Target, a Sushi domain-containing protein from Salmoninae (possibly one domain of it): MKEIPLYVIIVLHIWSYGVKAQESGKVCQRPQLDNGFVDPEQETYQDGMTLTYACDRGLKTPMEGWWGMIKCENGRWSDSPLCTARRSCDAPPQVNHATIVQQYQNNFSNGSKVVYKCKRSYMMEGNADIVCLLGEWTSAPRCSHEALQKCRDSQFQCSNRRCIPTTWRCDKDNDCSDNSDEENCGLGTANHTKRGREK

Starting design, a 77-residue minibinder: MKNIEKNFANLDAAIEYLKSLGFEVEAELKYEKKSVDGVLVKTYAVYLKDKNGKETMAIAFEDVDTGEVELLMSEPQ

Predicted structure:
């Protein structure tokens, strides 16, 4: 069994190091394109020639098209062909107690906008609309029930959202636990005759 | 016409649709490989010439297992 010496392999590769890529002033080389094809398929292209490129299924050009064109200009392509994964988003996040205002939509391309509306009796927090940016939605809003912050007509709402009877307001007892029932008591406040002993 | 995505039962149906729009049509198989979703796909360049001689291109993707074709037609980017 004969073995080829390692230096013989190295010598063969050394000769290739001195060969520089040829670039003529007006001729373009076939551009590198992964995940697509070029048309016409040639090794070199004359100055002024137009080359079409197309992307594999599921990929798009940077402008979100299926294919593009580039032109050979003095040995340089007018653009670099590129095929990337689609930058579409999945379905927008579900928001409790909200609906989406737009018609049904099953495609959400980059830049798509979705607008939420809270159901009746819910208040929105955050932005009503979200945008698809590079396959991810911006932050969705929240909807909170307004009644959680609303007392009955016979009750006063504390700053901590606790509800107490209106007759307990301004009675010199801290019934809210945060003392908000004893604030702003100088004018038109309810029933001073029912001080805290009737709790 | 800016972007068209249409599905057809097979390549012949897609070609007949394009002819019904007034194009001369020639389809060329470029290659077959798995798409990013794992489906084995035949990719065609679909060359179009209108009645004025203006040339453009569409793309057809054939699902190898079902024969269904997705036709994409758009302006160049």
């Amino acid at each position: 069994m004969k073995e080829i010496p390692l230096y013989v392999i190295i010598v063969l590769h050394i000769w290739s190091y001195g060969v520089k890529a040829q670039e003529s002033g007006k001729v373009c080389q076939r551009p590198q394109l992964d995940n697509g094809f070029v048309d016409p398929e040639q090794e070199t292209y004359q100055d002024g020639m137009t080359l079409t490129y197309a992307c594999d299924r599921g990929l798009k050009t940077p402008m979100e098209g299926w294919w593009g064109m580039i032109k050979c200009e003095n040995g340089r392509w007018s653009d670099s062909p590129l095929c990337t994964a689609r930058r579409s988003c999945d379905a927008p996040p579900q928001v409790n107690h909200a609906t989406i205002v737009q018609q049904y939509q099953n495609n959400f391309s980059n830049g798509s906008k979705v607008v939420y509306k809270c159901k009746r009796s819910y208040m929105m927090e955050g932005n009503a609309d979200i945008v698809c940016l590079l396959g991810e939605w911006t932050s969705a809003p929240r909807c909170s029930h307004e009644a959680l912050q609303k007392c009955r007509d016979s009750q006063f709402q504390c700053s901590n959202r606790r509800c107490i009877p209106t007759t307990w307001r301004c009675d010199k007892d801290n019934d809210c636990s945060d003392n908000s029932d004893e604030e702003n008591c100088g004018l038109g406040t309810a029933n001073h005759t029912k001080r805290g002993r009737e709790k | 016409m800016k972007n068209i995505e249409k599905n057809f039962a097979n390549l012949d149906a897609a070609i007949e649709y394009l002819k019904s729009l007034g194009f001369e049509v020639e389809a060329e198989l470029k290659y077959e490989k798995k798409s990013v979703d794992g489906v084995l796909v035949k990719t065609y360049a679909v060359y179009l010439k209108d009645k004025n001689g203006k040339e453009t291109m569409a793309i057809a993707f054939e699902d190898v297992d079902t024969g269904e074709v997705e036709l994409l037609m758009s302006e160049p980017q």

The site combines target strand residues, including F37, D39, T52, A54 and W67, with loops bearing E41, D56, R57 and W66. The binder lays a β-sheet across the aromatic side chains and forms salt bridges with the charged ones. All structures and binding outcomes here come from computational prediction, not measurement. Each candidate is built from and compared with the reference, the best design so far. Residues belong to the binder unless marked as the target's.

Candidate 1 carries T43M/L72R. T43, in strand 3, rests against target F37, and L72, in strand 5, against target W66. The candidate ranks lower. M43 additionally reaches target A54 and R72 still meets target W66, while Y31 loses target G36. These contacts do not clearly explain the decline, though placing a charge near target R57 may contribute.

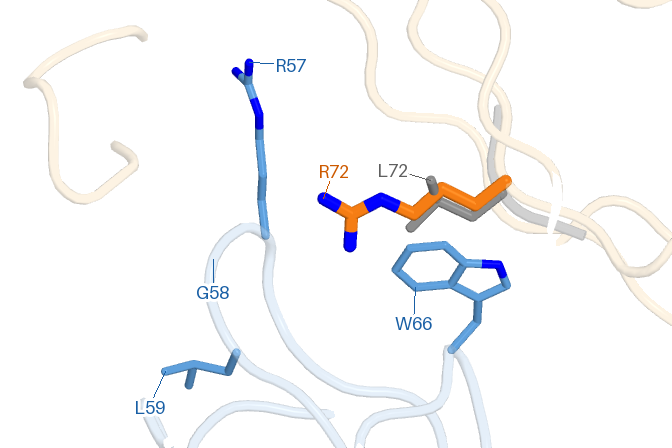
L72R with target R57, G58, L59 and W66; in the close-ups, old side chains are gray, new ones orange and target residues blue. Dashes in these pictures mark polar contacts in a single prediction; the discussion ignores those that don't recur across predictions.

Candidate 2 introduces F61M/E75L/P76T. F61, in strand 4, lies against target D56 and R57. In the terminal loop, E75 grazes target W67 and P76 contacts target W67 and M69. Computed binding goes down. The complex cannot be placed reliably, so the new contacts are unknown. Losing the flat phenylalanine ring or the rigid proline could be responsible.

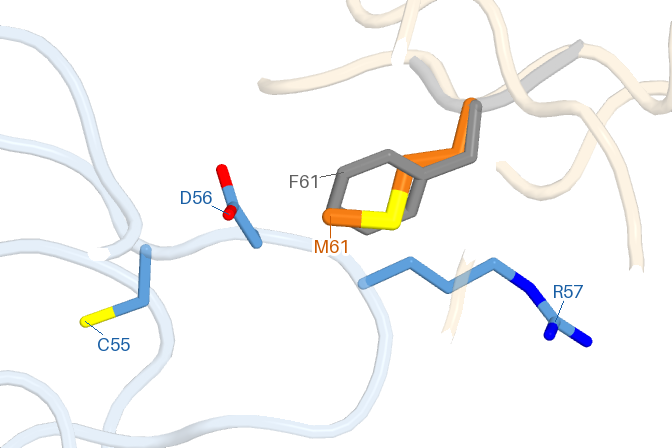
F61M near target C55, D56 and R57, with the variant overlaid on the earlier design's pose.

In candidate 3, E70R/L72V alters two strand 5 residues: E70, which forms a salt bridge with target R57, and L72, which touches target W66. The pair is expected to hurt. The binding geometry is again uncertain, but an arginine would plausibly repel target R57, and valine has less reach than leucine.

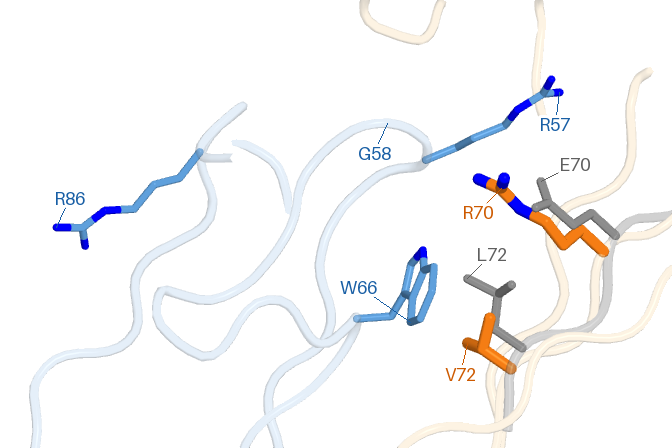
L72V and E70R with target R57, G58, W66 and R86.

Candidate 4 makes S74E/Q77D. S74, in strand 5, has a backbone hydrogen bond with target W67, and the terminal Q77 touches target M63. The substitutions are predicted to be tolerated, with little change in rank, and the reference stays. E74 lies against target W67, D77 finds no lasting partner, and P76 leaves target W67. N3 picks up target W66, so gains and losses may cancel.

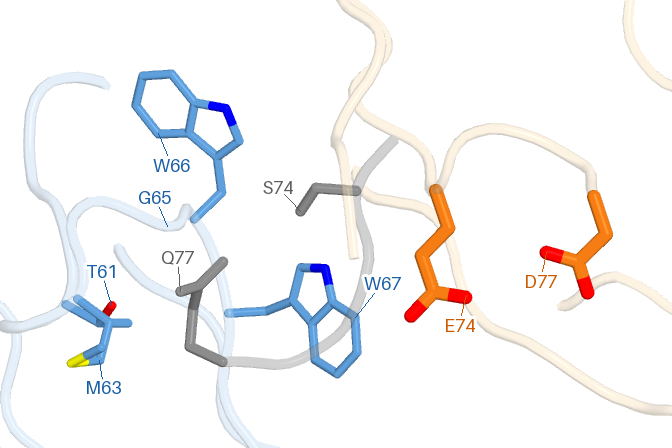
S74E and Q77D with target T61, M63, G65, W66 and W67.

Candidate 5 combines E5Q/K33E/D37S. E5, in strand 1, only brushes target W66. K33, in strand 2, forms a salt bridge with target D56, as does the loop residue D37 with target R57. Computed binding drops sharply, and no dependable arrangement of the complex emerges. The likely cause is the removal of both charge pairs, with E33 now bringing an acid toward target D56.

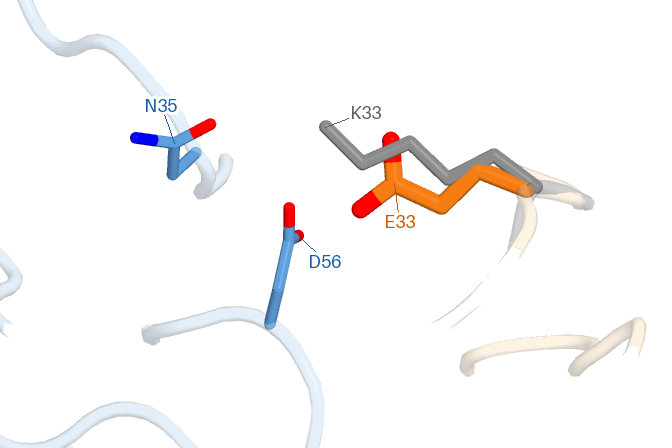
K33E near target N35 and D56, with the variant overlaid on the earlier design's pose.

Candidate 6 tests Y47W/P76E. Y47, in strand 3, touches and hydrogen-bonds to target D39, while P76 sits against target W67 and M69. This design ranks lower. W47 keeps the contact but not the hydrogen bond, and E76 makes no persistent contact. Either loss could account for the result.

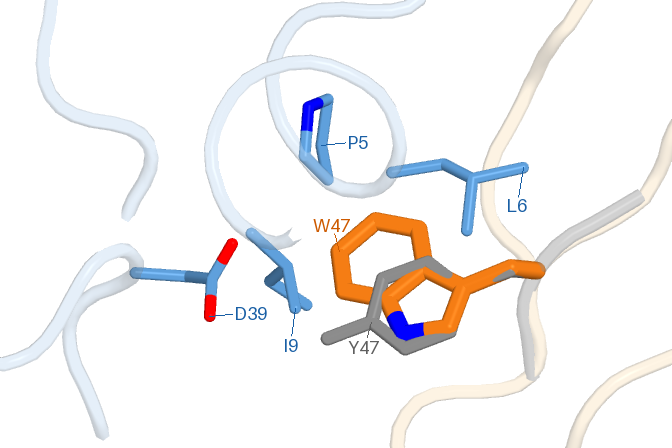
Y47W with target P5, L6, I9 and D39, the old binder overlaid on the new pose.

Candidate 7, Y47H/S74Q, replaces the tyrosine bonded to target D39 and the serine with a backbone bond to target W67. The pair is predicted to be advantageous and is carried forward. H47 only skims target D39, but Q74 lies against target W67 and hydrogen-bonds to the backbone of both target W66 and W67. These bonds probably supply the gain, although glutamine is not tested alone.

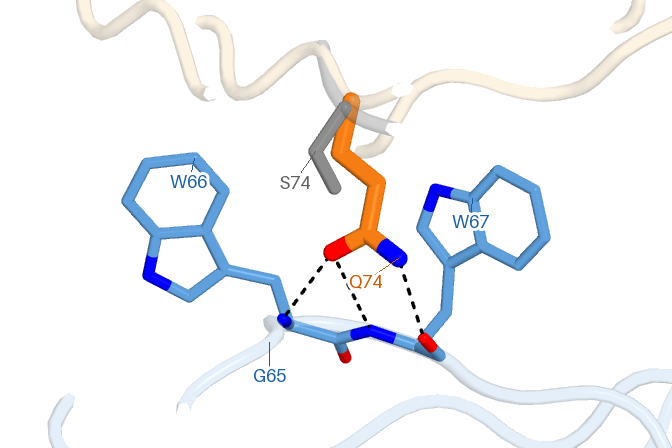
S74Q with target G65, W66 and W67.

Candidate 8 applies K30L/E75K. K30, in strand 2, lies along target F37 and forms salt bridges with target D39 and E41, whereas E75 scarcely meets target W67. The change is expected to hurt. L30 retains only target F37, K75 has no stable partner, and I59 loses target W66. Lysine likely suits position 30 because its hydrocarbon stem covers the ring while its charged tip serves the acids.

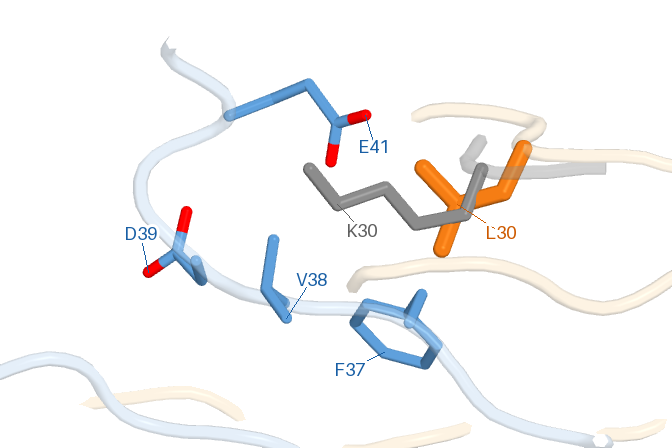
K30L with target F37, V38, D39 and E41.

In candidate 9, L72M/Q74F replaces the leucine against target W66 and the glutamine bonded to the backbone of target W66 and W67. Computed binding falls. M72 and F74 each still touch their tryptophan, but the hydrogen bonds are gone, and M57 and P76 both lose target W67. A phenyl ring apparently cannot stand in for the glutamine amide, though L72M may share responsibility.

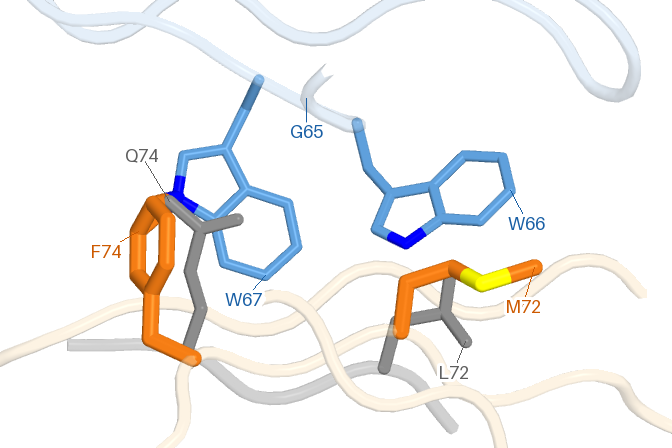
Q74F and L72M with target G65, W66 and W67.

Candidate 10 carries V36I/M57F. V36, in a loop, touches target L59. M57, in strand 4, contacts target F37, T52 and W67, with a backbone hydrogen bond to the last. The candidate ranks higher and becomes the reference. I36 shifts to target G58, while F57 keeps the methionine's contacts and adds target D39 and A54. Its broad ring probably fills the space between the target's aromatic residues more fully.

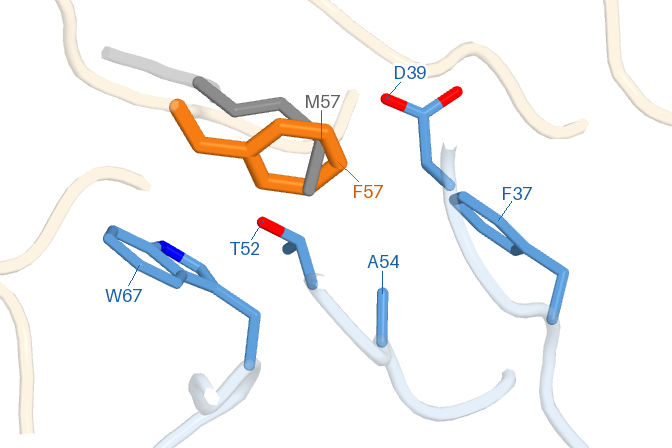
M57F with target F37, D39, T52, A54 and W67.

Candidate 11 introduces N3Q/V39I/K42N. N3, in strand 1, touches target W66, while V39 and K42, in strand 3, have no consistent target contact. Computed binding goes up, and all three substitutions are retained. Q3 stays against target W66 and adds a hydrogen bond to the backbone of target E64. I39 just reaches target R57, N42 remains uninvolved, and H47 settles against target D39. The longer reach of glutamine is a plausible, but not isolated, source of the gain.

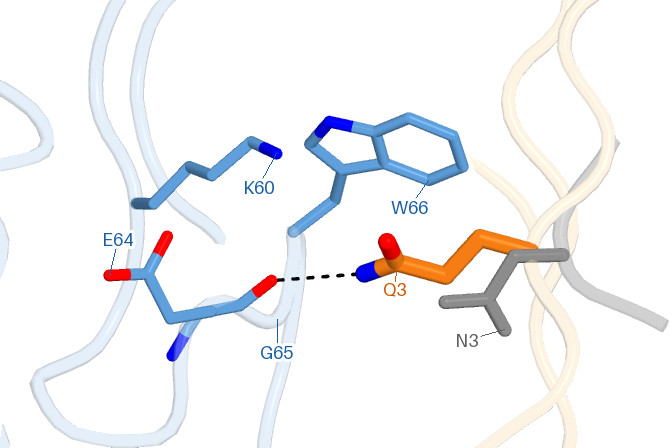
N3Q with target K60, E64, G65 and W66.

Candidate 12 makes S35A/A45L/F57M. S35, in strand 2, hydrogen-bonds to target R57; A45, in strand 3, faces target F37; and F57 spans target F37, D39, T52, A54 and W67. The combination is predicted to be severely damaging. A35 disengages, and M57 keeps only target T52 and W67. L45 extends to target D39, which H47 no longer contacts. Lost bonds, reduced coverage and crowding may all contribute.

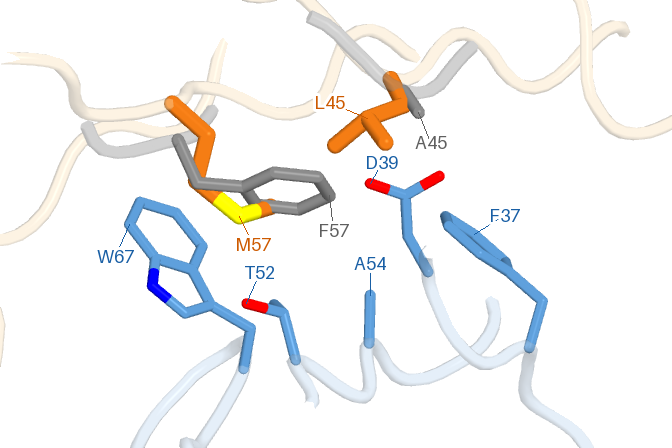
F57M and A45L with target F37, D39, T52, A54 and W67.

Candidate 13, A45L/E70D, enlarges the alanine facing target F37 and shortens the glutamate paired with target R57. It ranks far lower. D70 preserves the salt bridge, but L45 again reaches target D39. H47 loses its hydrogen bond to that residue, K30 its salt bridge with target E41, and E5 its contact with target W66. The leucine may be displacing polar neighbors.

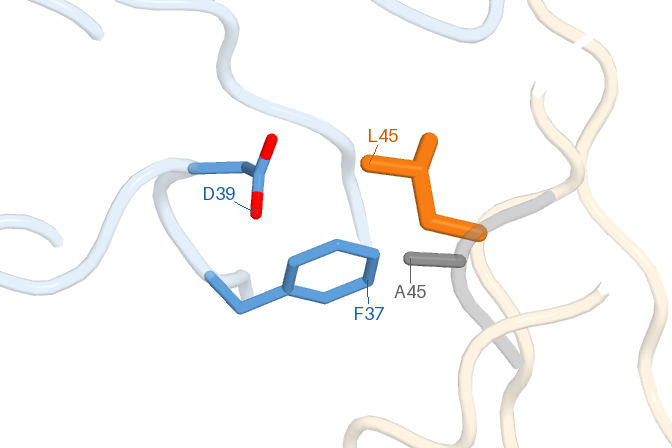
A45L with target F37 and D39.

Candidate 14 is A13E/A45L. A13, in the helix, has no regular target contact, while A45 meets target F37. Computed binding goes down. E13 stays clear of the target, L45 touches target F37 and D39, and the same H47, K30 and E5 interactions disappear. With the other substitution outside the interface, this is the clearest suggestion that leucine is too bulky at position 45.

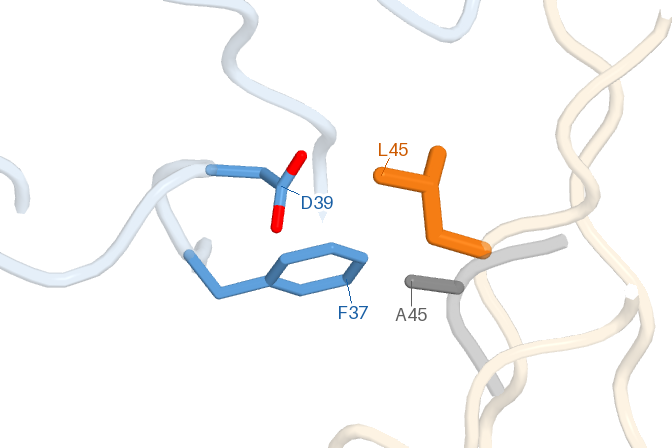
A45L with target F37 and D39.

Candidate 15 combines S35A/F57M/E70D, replacing two partners of target R57 and the ring lying between target F37 and W67. It is expected to hurt substantially. A35 touches target R57 without a hydrogen bond, and D70 keeps its salt bridge. M57 loses target A54 and W67, including the backbone bond, and H47 leaves target D39. Because A45 is intact, the result suggests that S35, F57 or E70 matters in its own right.

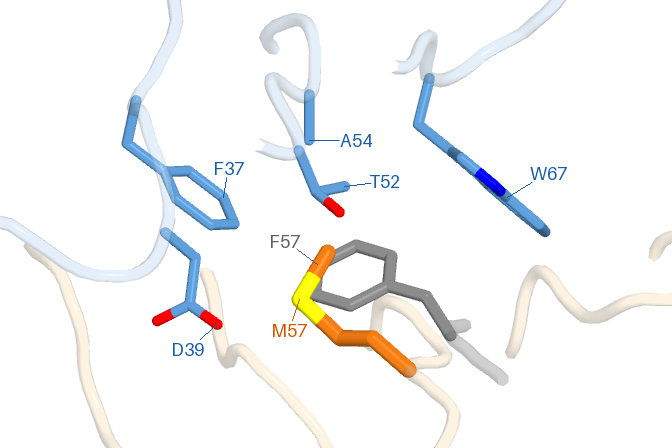
F57M with target F37, D39, T52, A54 and W67.

The best design overall is candidate 11, which carries N3Q/V36I/V39I/K42N/Y47H/M57F/S74Q. It ranks far higher than the starting design, and its interface is predicted with confidence.

Final sequence: MKQIEKNFANLDAAIEYLKSLGFEVEAELKYEKKSIDGILVNTYAVHLKDKNGKETFAIAFEDVDTGEVELLMQEPQ

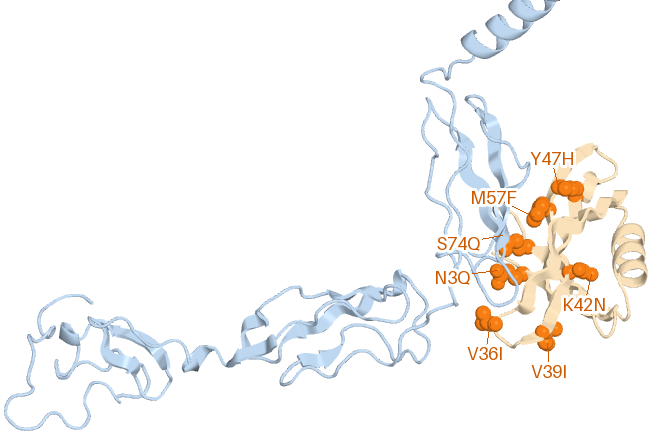
The final complex, with the target pale blue, the binder pale orange and side chains that differ from the start shown as orange spheres.

The predictions favor a hydrophobic center over target F37, A54, W66 and W67, formed by an aromatic ring at position 57 with I59, L72 and a small residue at 45. Glutamines at 3 and 74 are favored for bonding to the backbone of target E64, W66 and W67, and P76 adds contact with the last of these. Around the center, the favored designs match the target's charges: K30 and a hydrogen-bonding H47 at the acidic patch of target D39 and E41, K33 and Y31 at target D56, and S35, D37 and E70 at target R57, with F61 alongside. Although the substitutions were tested only in groups, the predictions argue against bulk at 45, a return to methionine at 57, purely hydrophobic side chains at 30 or 74, and charge reversal at 33 or 70.